A binder for this site on the Hypervirulence associated protein TUDOR domain-containing protein, from Alphaproteobacteria, faces a mixed chemical problem. The surface is built largely from strands, with aromatic and aliphatic side chains lying among acidic and basic ones. Covering greasy groups is usually favorable, but covering a charge strips away its water, a cost that a well-placed partner has to repay.

The target sequence: MTTPYETGTRVEWDWGRGTAQGFITETFTQPVARTLKGAHVKRNASDDNPAYLIRHDSGSDVLKSHSELREA

The starting design, an antibody Fv: VH: QVQLVQSGAEVKKPGASVKVSCKASGYTFTYSFINWMRQAPGQGLEWMGWIFVKLAITKYADKFQGRVTFTLDTSISTAYMELSRLRSDDTAVYYCARQLVGGGPQFDYWGQGTLVTVSS VL: DVVMTQSPLSLPVTLGQPASISCRSSQSLVDEEGVNLLHWYLQKPGQSPQLLIYKVSDRFSGVPDRFSGSGSGTDFTLKISRVEAEDVGVYYCMQSVQGPYTFGQGTKLEIK

HC and LC mark the antibody's heavy and light chains, each numbered sequentially. Every structure here is computed, and every verdict on binding is a prediction drawn from a modelled interface, with nothing measured. Each mutant is built on and compared with the best version so far, the working design.

## LC Tyr101Phe

With LC Tyr101Phe, predicted binding is about the same. This CDR-L3 tyrosine rests against target Gly59 and hydrogen bonds to its backbone. Phenylalanine keeps the ring without the hydroxyl, which suggests the bond is dispensable here, although the new ring cannot be placed reliably. Tyrosine stays.

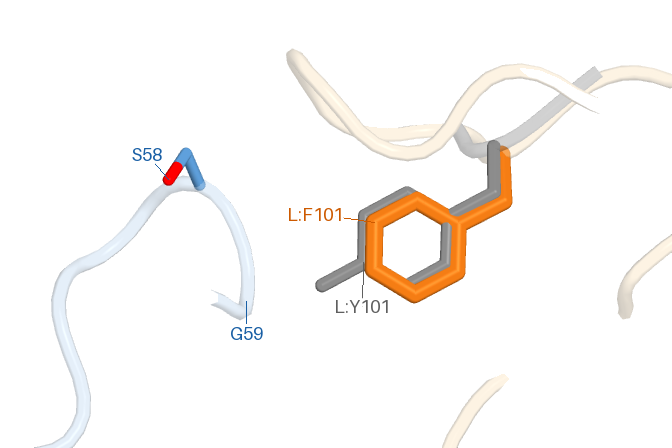
LC Tyr101Phe beside target Ser58 and Gly59, with the old side chain gray, the new one orange and target residues blue. These views use one predicted model apiece and draw its polar contacts as dashes; the discussion ignores those that don't recur across predictions.

## HC Pro105His

The modelled interaction gets weaker with HC Pro105His. Proline in CDR-H3 lies against target Ser60, while the histidine's position is uncertain. Proline's compact ring restricts the backbone, so a larger, polar replacement may disturb the loop's shape or its fit. The working design keeps proline.

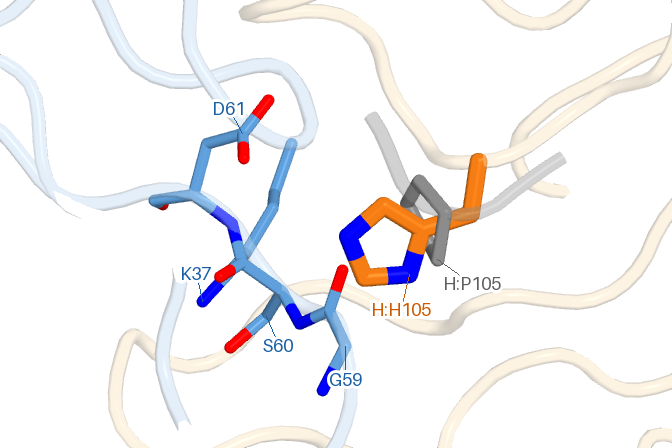
HC Pro105His with target Lys37, Gly59, Ser60 and Asp61.

## HC Leu55Val

HC Leu55Val makes predicted binding much stronger. Both side chains touch target Thr7 from CDR-H2, and the new contacts appear elsewhere: HC Ile57 meets target Gly8, and HC Val101 meets target Leu53. The shorter valine may let the heavy chain settle closer to the surface. This mutant becomes the working design.

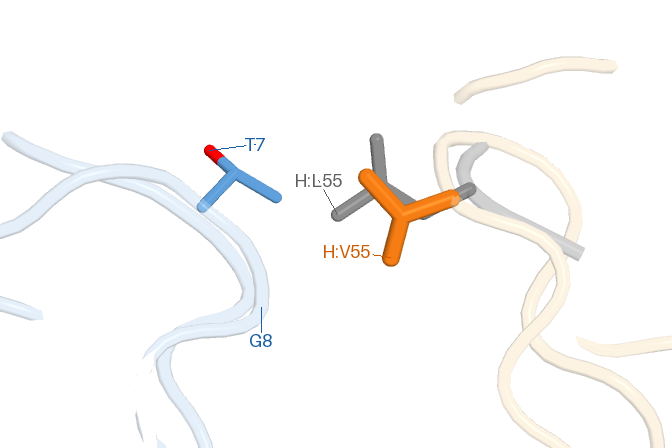
HC Leu55Val next to target Thr7 and Gly8.

## HC Phe33Arg

Predicted binding is much weaker after HC Phe33Arg. The CDR-H1 phenylalanine lies across target Phe23, Thr25 and Arg55. No dependable arrangement emerges for the arginine, but it removes an aromatic face and would bring positive charge near target Arg55, both plausible costs. Phenylalanine is retained.

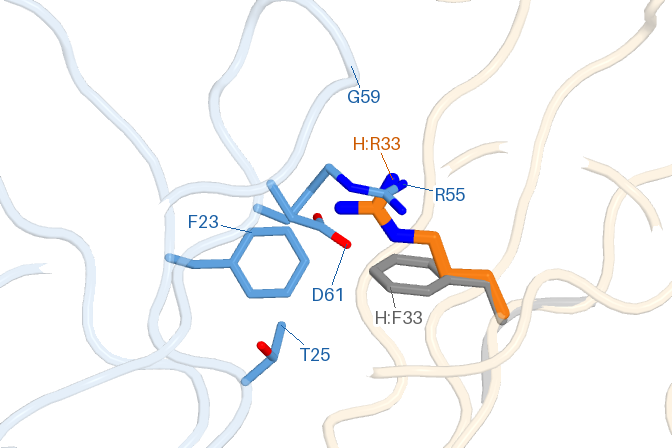
HC Phe33Arg laid onto the earlier design's pose, with target Phe23, Thr25, Arg55, Gly59 and Asp61.

## HC Gln99Glu

With HC Gln99Glu, the modelled interaction gets stronger. The CDR-H3 glutamine hydrogen bonds to target Arg55; glutamate, similar in shape but negatively charged, forms a salt bridge with it. LC Glu32 also gains contact with target Val62.

There are costs. The new charge sits near target Asp61, HC Val101 leaves target Leu53, and backbone hydrogen bonds disappear between HC Gly102 and target Asp61 and between LC Val97 and target Ser58. The salt bridge seems to outweigh them, and the replacement is carried forward.

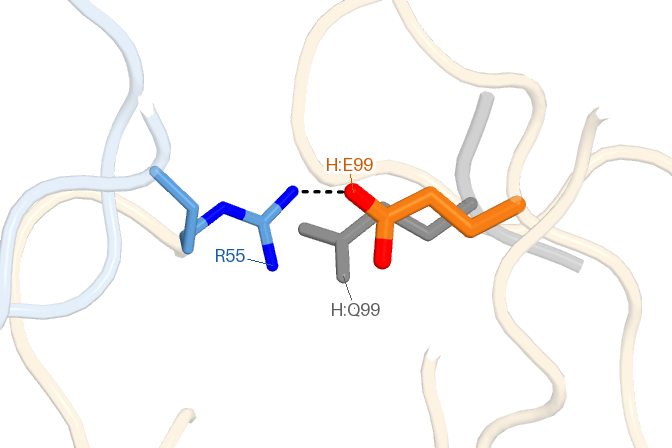
HC Gln99Glu facing target Arg55.

## LC Glu32His

LC Glu32His leaves predicted binding essentially unchanged. In the working design, this CDR-L1 glutamate touches target Trp15 and Val62 and forms a salt bridge with target Lys64. Histidine keeps the packing and trades the bridge for contact and a hydrogen bond with target His56. The exchange appears even, and glutamate stays.

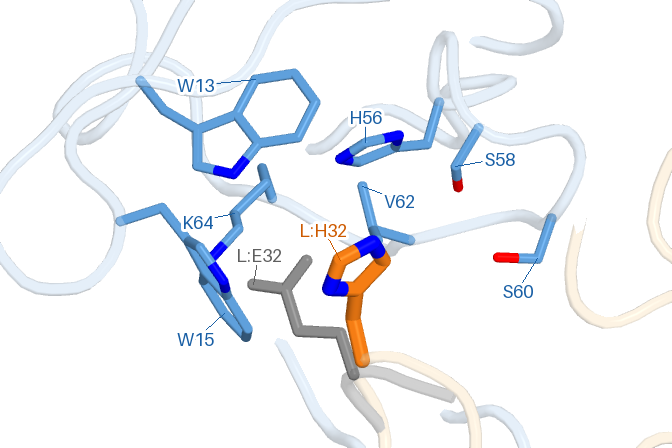
LC Glu32His among target Trp13, Trp15, His56, Val62 and Lys64.

## HC Phe33Gln

The modelled interaction gets far weaker with HC Phe33Gln. Where the ring covers target Phe23, Thr25 and Arg55, the model offers no trustworthy placement for glutamine. Since a neutral replacement fares badly just as arginine does, the likely common cause is loss of the broad hydrophobic ring. The mutant is set aside.

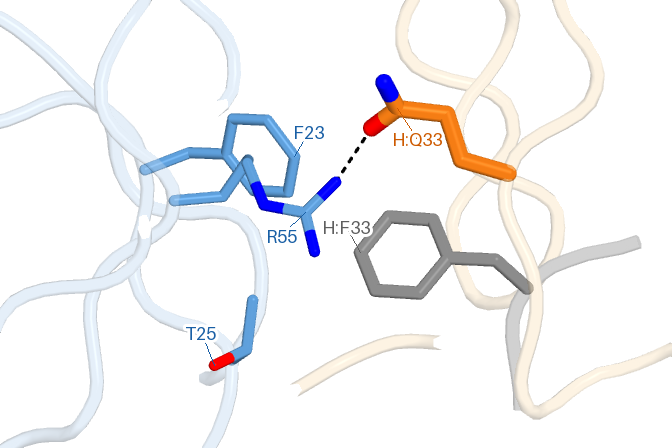
HC Phe33Gln with target Phe23, Thr25 and Arg55.

## HC Phe52Trp

HC Phe52Trp gives much weaker predicted binding. Phenylalanine in CDR-H2 contacts target Thr7, Phe23 and Thr25. Tryptophan holds on to the threonines and reaches target Gly8, but loses Phe23. Its neighbors suffer too: HC Phe33 parts from target Phe23 and Thr25, and HC Trp50 from target Phe23. The bigger ring probably pries this aromatic cluster off the surface, and it is not kept.

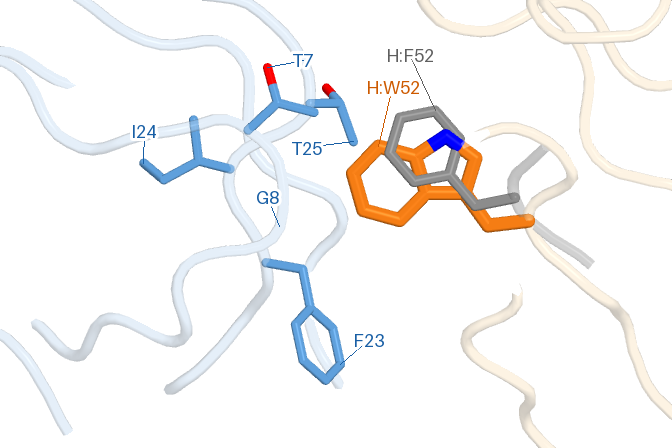
HC Phe52Trp against target Thr7, Gly8, Phe23, Ile24 and Thr25.

## LC Glu32Tyr

Predicted binding holds about level with LC Glu32Tyr. Tyrosine still touches target Trp15 and adds packing and a hydrogen bond with target His56, while giving up target Val62 and the salt bridge to target Lys64. As with histidine, alternative partners seem to compensate. The working design retains glutamate.

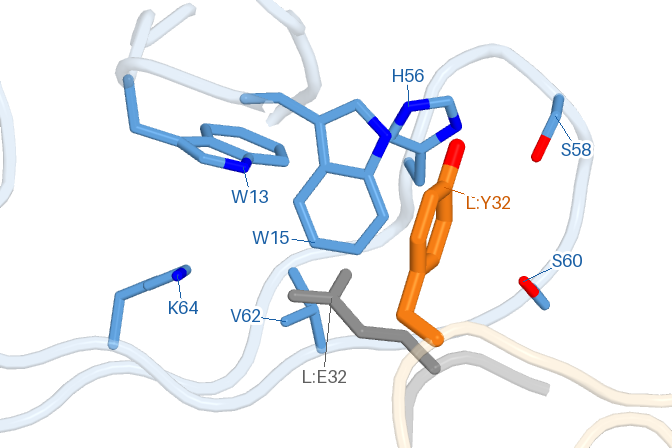
LC Glu32Tyr near target Trp13, Trp15, His56, Val62 and Lys64.

## HC Glu99Leu

After HC Glu99Leu, the modelled interaction gets much weaker. Leucine cannot reproduce glutamate's salt bridge to target Arg55, and its own contacts are unresolved. Any relief of repulsion from target Asp61 is apparently too little to compensate. The order of glutamate, then glutamine, then leucine suggests that the arginine needs a polar partner, preferably a charged one. Glutamate remains.

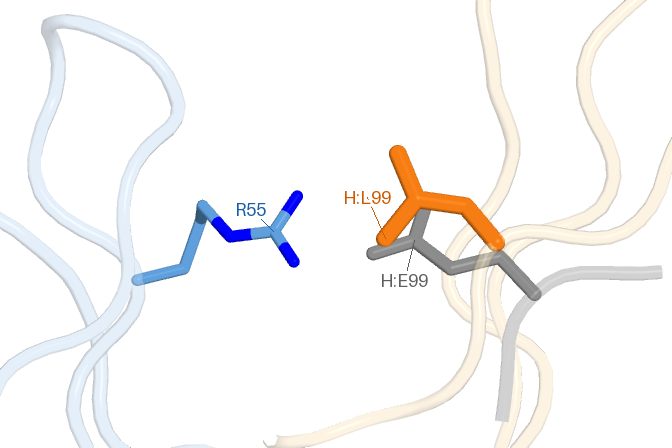
HC Glu99Leu beside target Arg55.

## LC Glu33Asp

Predicted binding is stronger with LC Glu33Asp. This CDR-L1 glutamate, paired with target Lys37 in the starting model, lies against target Val41 and Val62 in the working design, without a salt bridge. Aspartate preserves that packing and adds a salt bridge to target Arg34 and a hydrogen bond to the backbone of target Leu63. Being one carbon shorter seems to put the carboxylate where it has partners. Aspartate joins the working design.

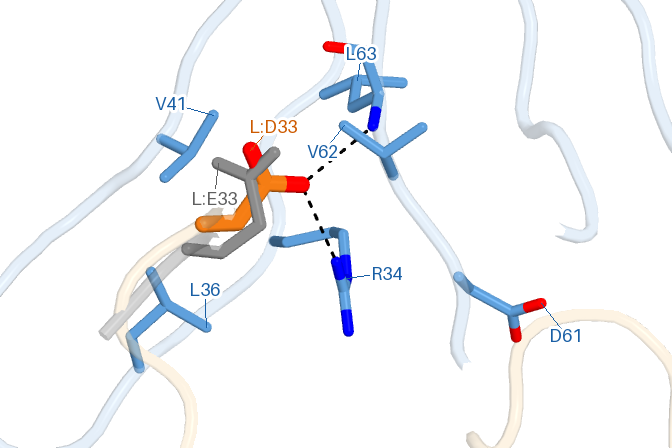
LC Glu33Asp with target Arg34, Val41, Val62 and Leu63.

## LC Gly99Leu

LC Gly99Leu makes little difference to the modelled interaction. The main-chain hydrogen bond between this CDR-L3 position and target Ser58 survives. Leucine adds contact with target Ser58 and Gly59, but LC Gln98 loses its own contact with that serine, so the packing may simply be redistributed. Glycine is kept.

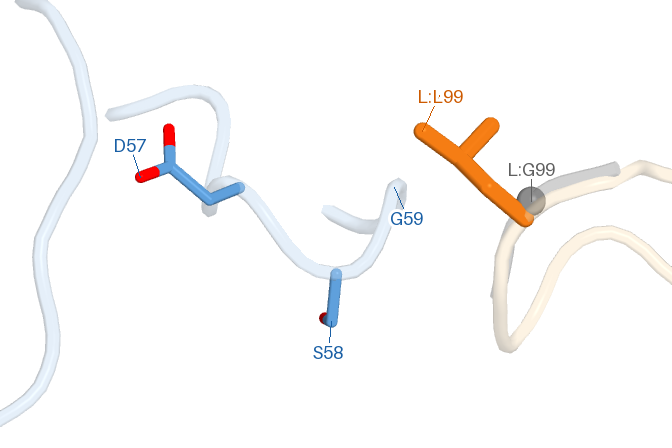
LC Gly99Leu alongside target Asp57, Ser58 and Gly59.

## LC Asp33Tyr

With LC Asp33Tyr, predicted binding is far weaker. Tyrosine retains the contacts with target Val41 and Val62 and the bond to the target's Leu63 backbone, and it reaches target Leu36. Nearby, LC Val35 picks up target Lys37, Gly38 and Ala39.

However, the salt bridge to target Arg34 is gone, LC Glu32 loses its hydrogen bond to target Trp13 and its contact with target Val62, and HC Phe33 leaves target Thr25. The added packing apparently cannot repay the missing charge and disturbed neighbors. Aspartate stays.

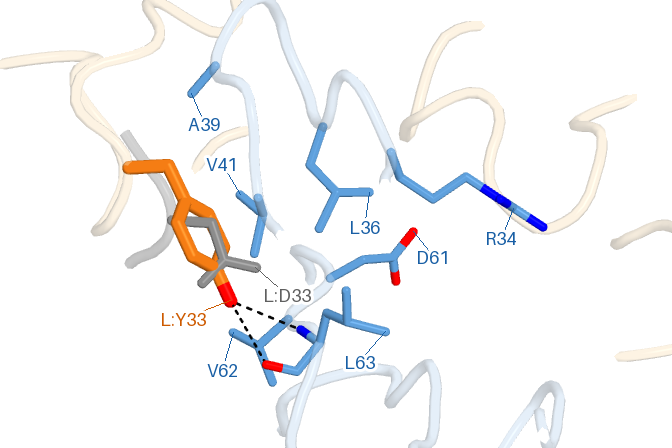
LC Asp33Tyr among target Arg34, Leu36, Ala39, Val41, Val62 and Leu63.

## LC Ser57Tyr

The modelled interaction is about as strong with LC Ser57Tyr as without it. Serine in CDR-L2 only grazes target Lys37, whereas tyrosine leans against it; elsewhere, LC Gln98 loses contact with target Ser58. Covering a flexible loop lysine may be worth little. The working design is unchanged.

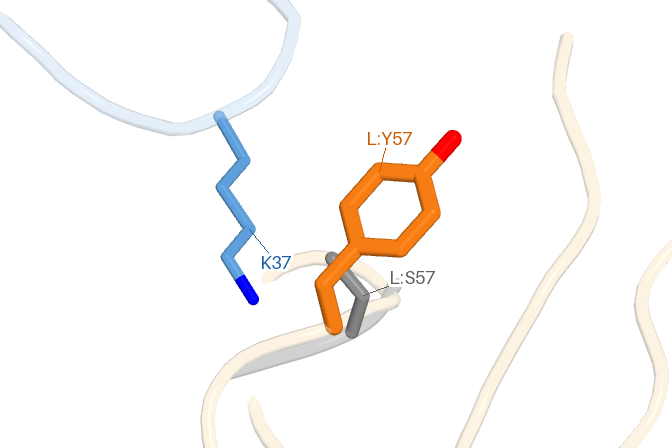
LC Ser57Tyr next to target Lys37.

## HC Phe52Met

HC Phe52Met leaves predicted binding roughly where it is. Methionine keeps target Phe23 and Thr25 but lets go of Thr7. HC Val55 gains target Gly8, while HC Phe33 loses target Thr25 and LC Gln98 loses target Ser58. Set beside tryptophan, this suggests that a hydrophobic fit against target Phe23 matters more here than aromaticity. Phenylalanine remains in place.

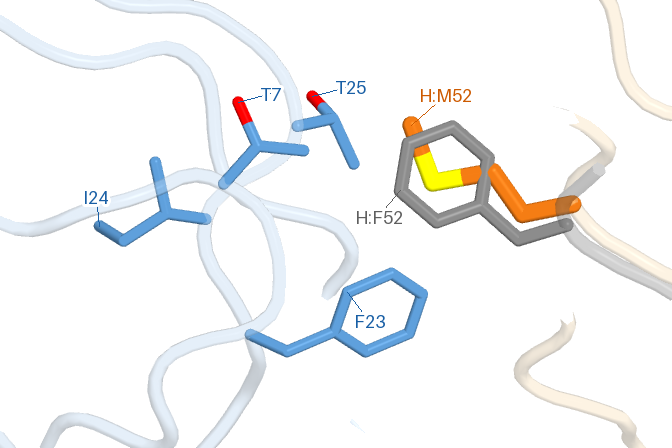
HC Phe52Met with target Thr7, Phe23, Ile24 and Thr25.

## HC Gly104Asn

Predicted binding is weaker with HC Gly104Asn. Either residue makes only glancing contact with target Asp61, so local contacts do not explain the result. In the other chain, LC Asp33 loses its packing with target Val62 and its bond to the target's Leu63 backbone. Glycine may allow a CDR-H3 shape that helps seat the light chain, and it is retained.

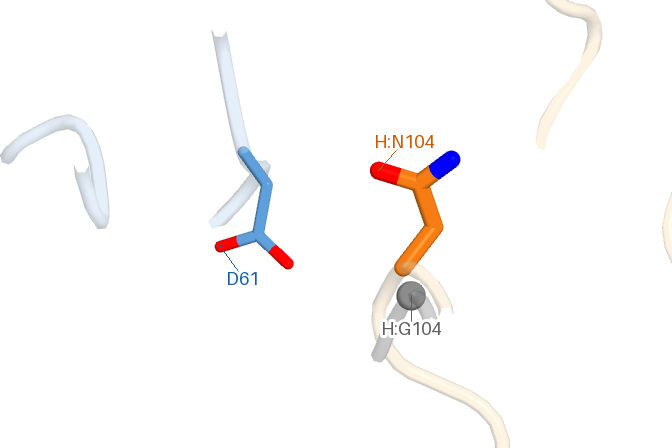
HC Gly104Asn near target Asp61.

## LC Asp33Asn

The modelled interaction gets weaker with LC Asp33Asn. Asparagine is close to aspartate in size but neutral. It hydrogen bonds to the backbone of target Asp61 in place of the contacts with target Arg34, Val41, Val62 and Leu63. LC Val35 gains target Lys37, and LC Tyr101 loses a hydrogen bond to target Arg55. Alongside glutamate and tyrosine, this implies that both charge and short reach matter. Aspartate is kept.

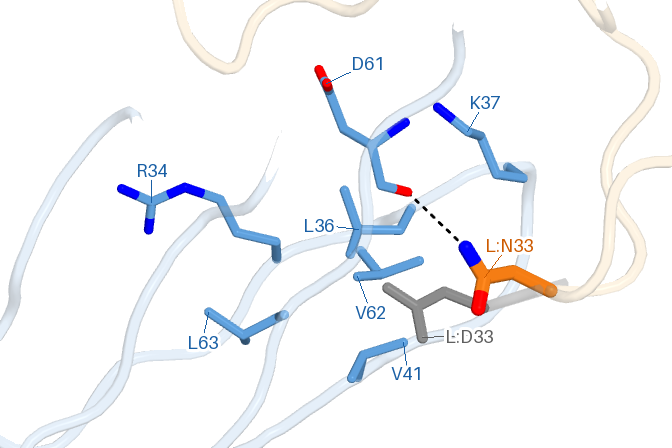
LC Asp33Asn with target Arg34, Lys37, Val41, Asp61, Val62 and Leu63.

## The resulting design

The best design overall carries HC Leu55Val/HC Gln99Glu/LC Glu33Asp. Its predicted binding is much stronger than the starting design's, and its interface is modelled with confidence.

Its sequence: VH: QVQLVQSGAEVKKPGASVKVSCKASGYTFTYSFINWMRQAPGQGLEWMGWIFVKVAITKYADKFQGRVTFTLDTSISTAYMELSRLRSDDTAVYYCARELVGGGPQFDYWGQGTLVTVSS VL: DVVMTQSPLSLPVTLGQPASISCRSSQSLVDEDGVNLLHWYLQKPGQSPQLLIYKVSDRFSGVPDRFSGSGSGTDFTLKISRVEAEDVGVYYCMQSVQGPYTFGQGTKLEIK

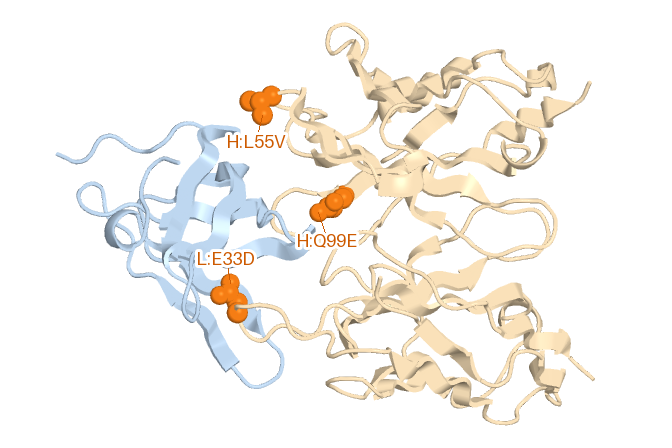
The whole final complex, with the target pale blue, the binder pale orange and side chains that differ from the start as orange spheres.

## What this target wants

The predictions favor a closely fitted hydrophobic cluster over target Phe23 and Thr25, built from HC Phe33, Trp50, Phe52 and Ile57. HC position 33 does best with its aromatic ring, while HC position 52 accepts phenylalanine or methionine. Beside them, at target Thr7, HC position 55 favors compact valine over leucine.

They also favor acids that line up with the target's arginines: glutamate at HC position 99 for target Arg55, and the shorter aspartate at LC position 33 for target Arg34. HC Gly104 and Pro105 are best left alone, perhaps because they shape CDR-H3. LC positions 32, 57, 99 and 101 tolerate the replacements tried, with no clear predicted gain.

The changes to avoid, on these predictions, are polar replacements for HC Phe33, a ring as large as tryptophan at HC position 52, and loss of either of those acids. At this site, small adjustments of length and charge do more for modelled binding than added bulk.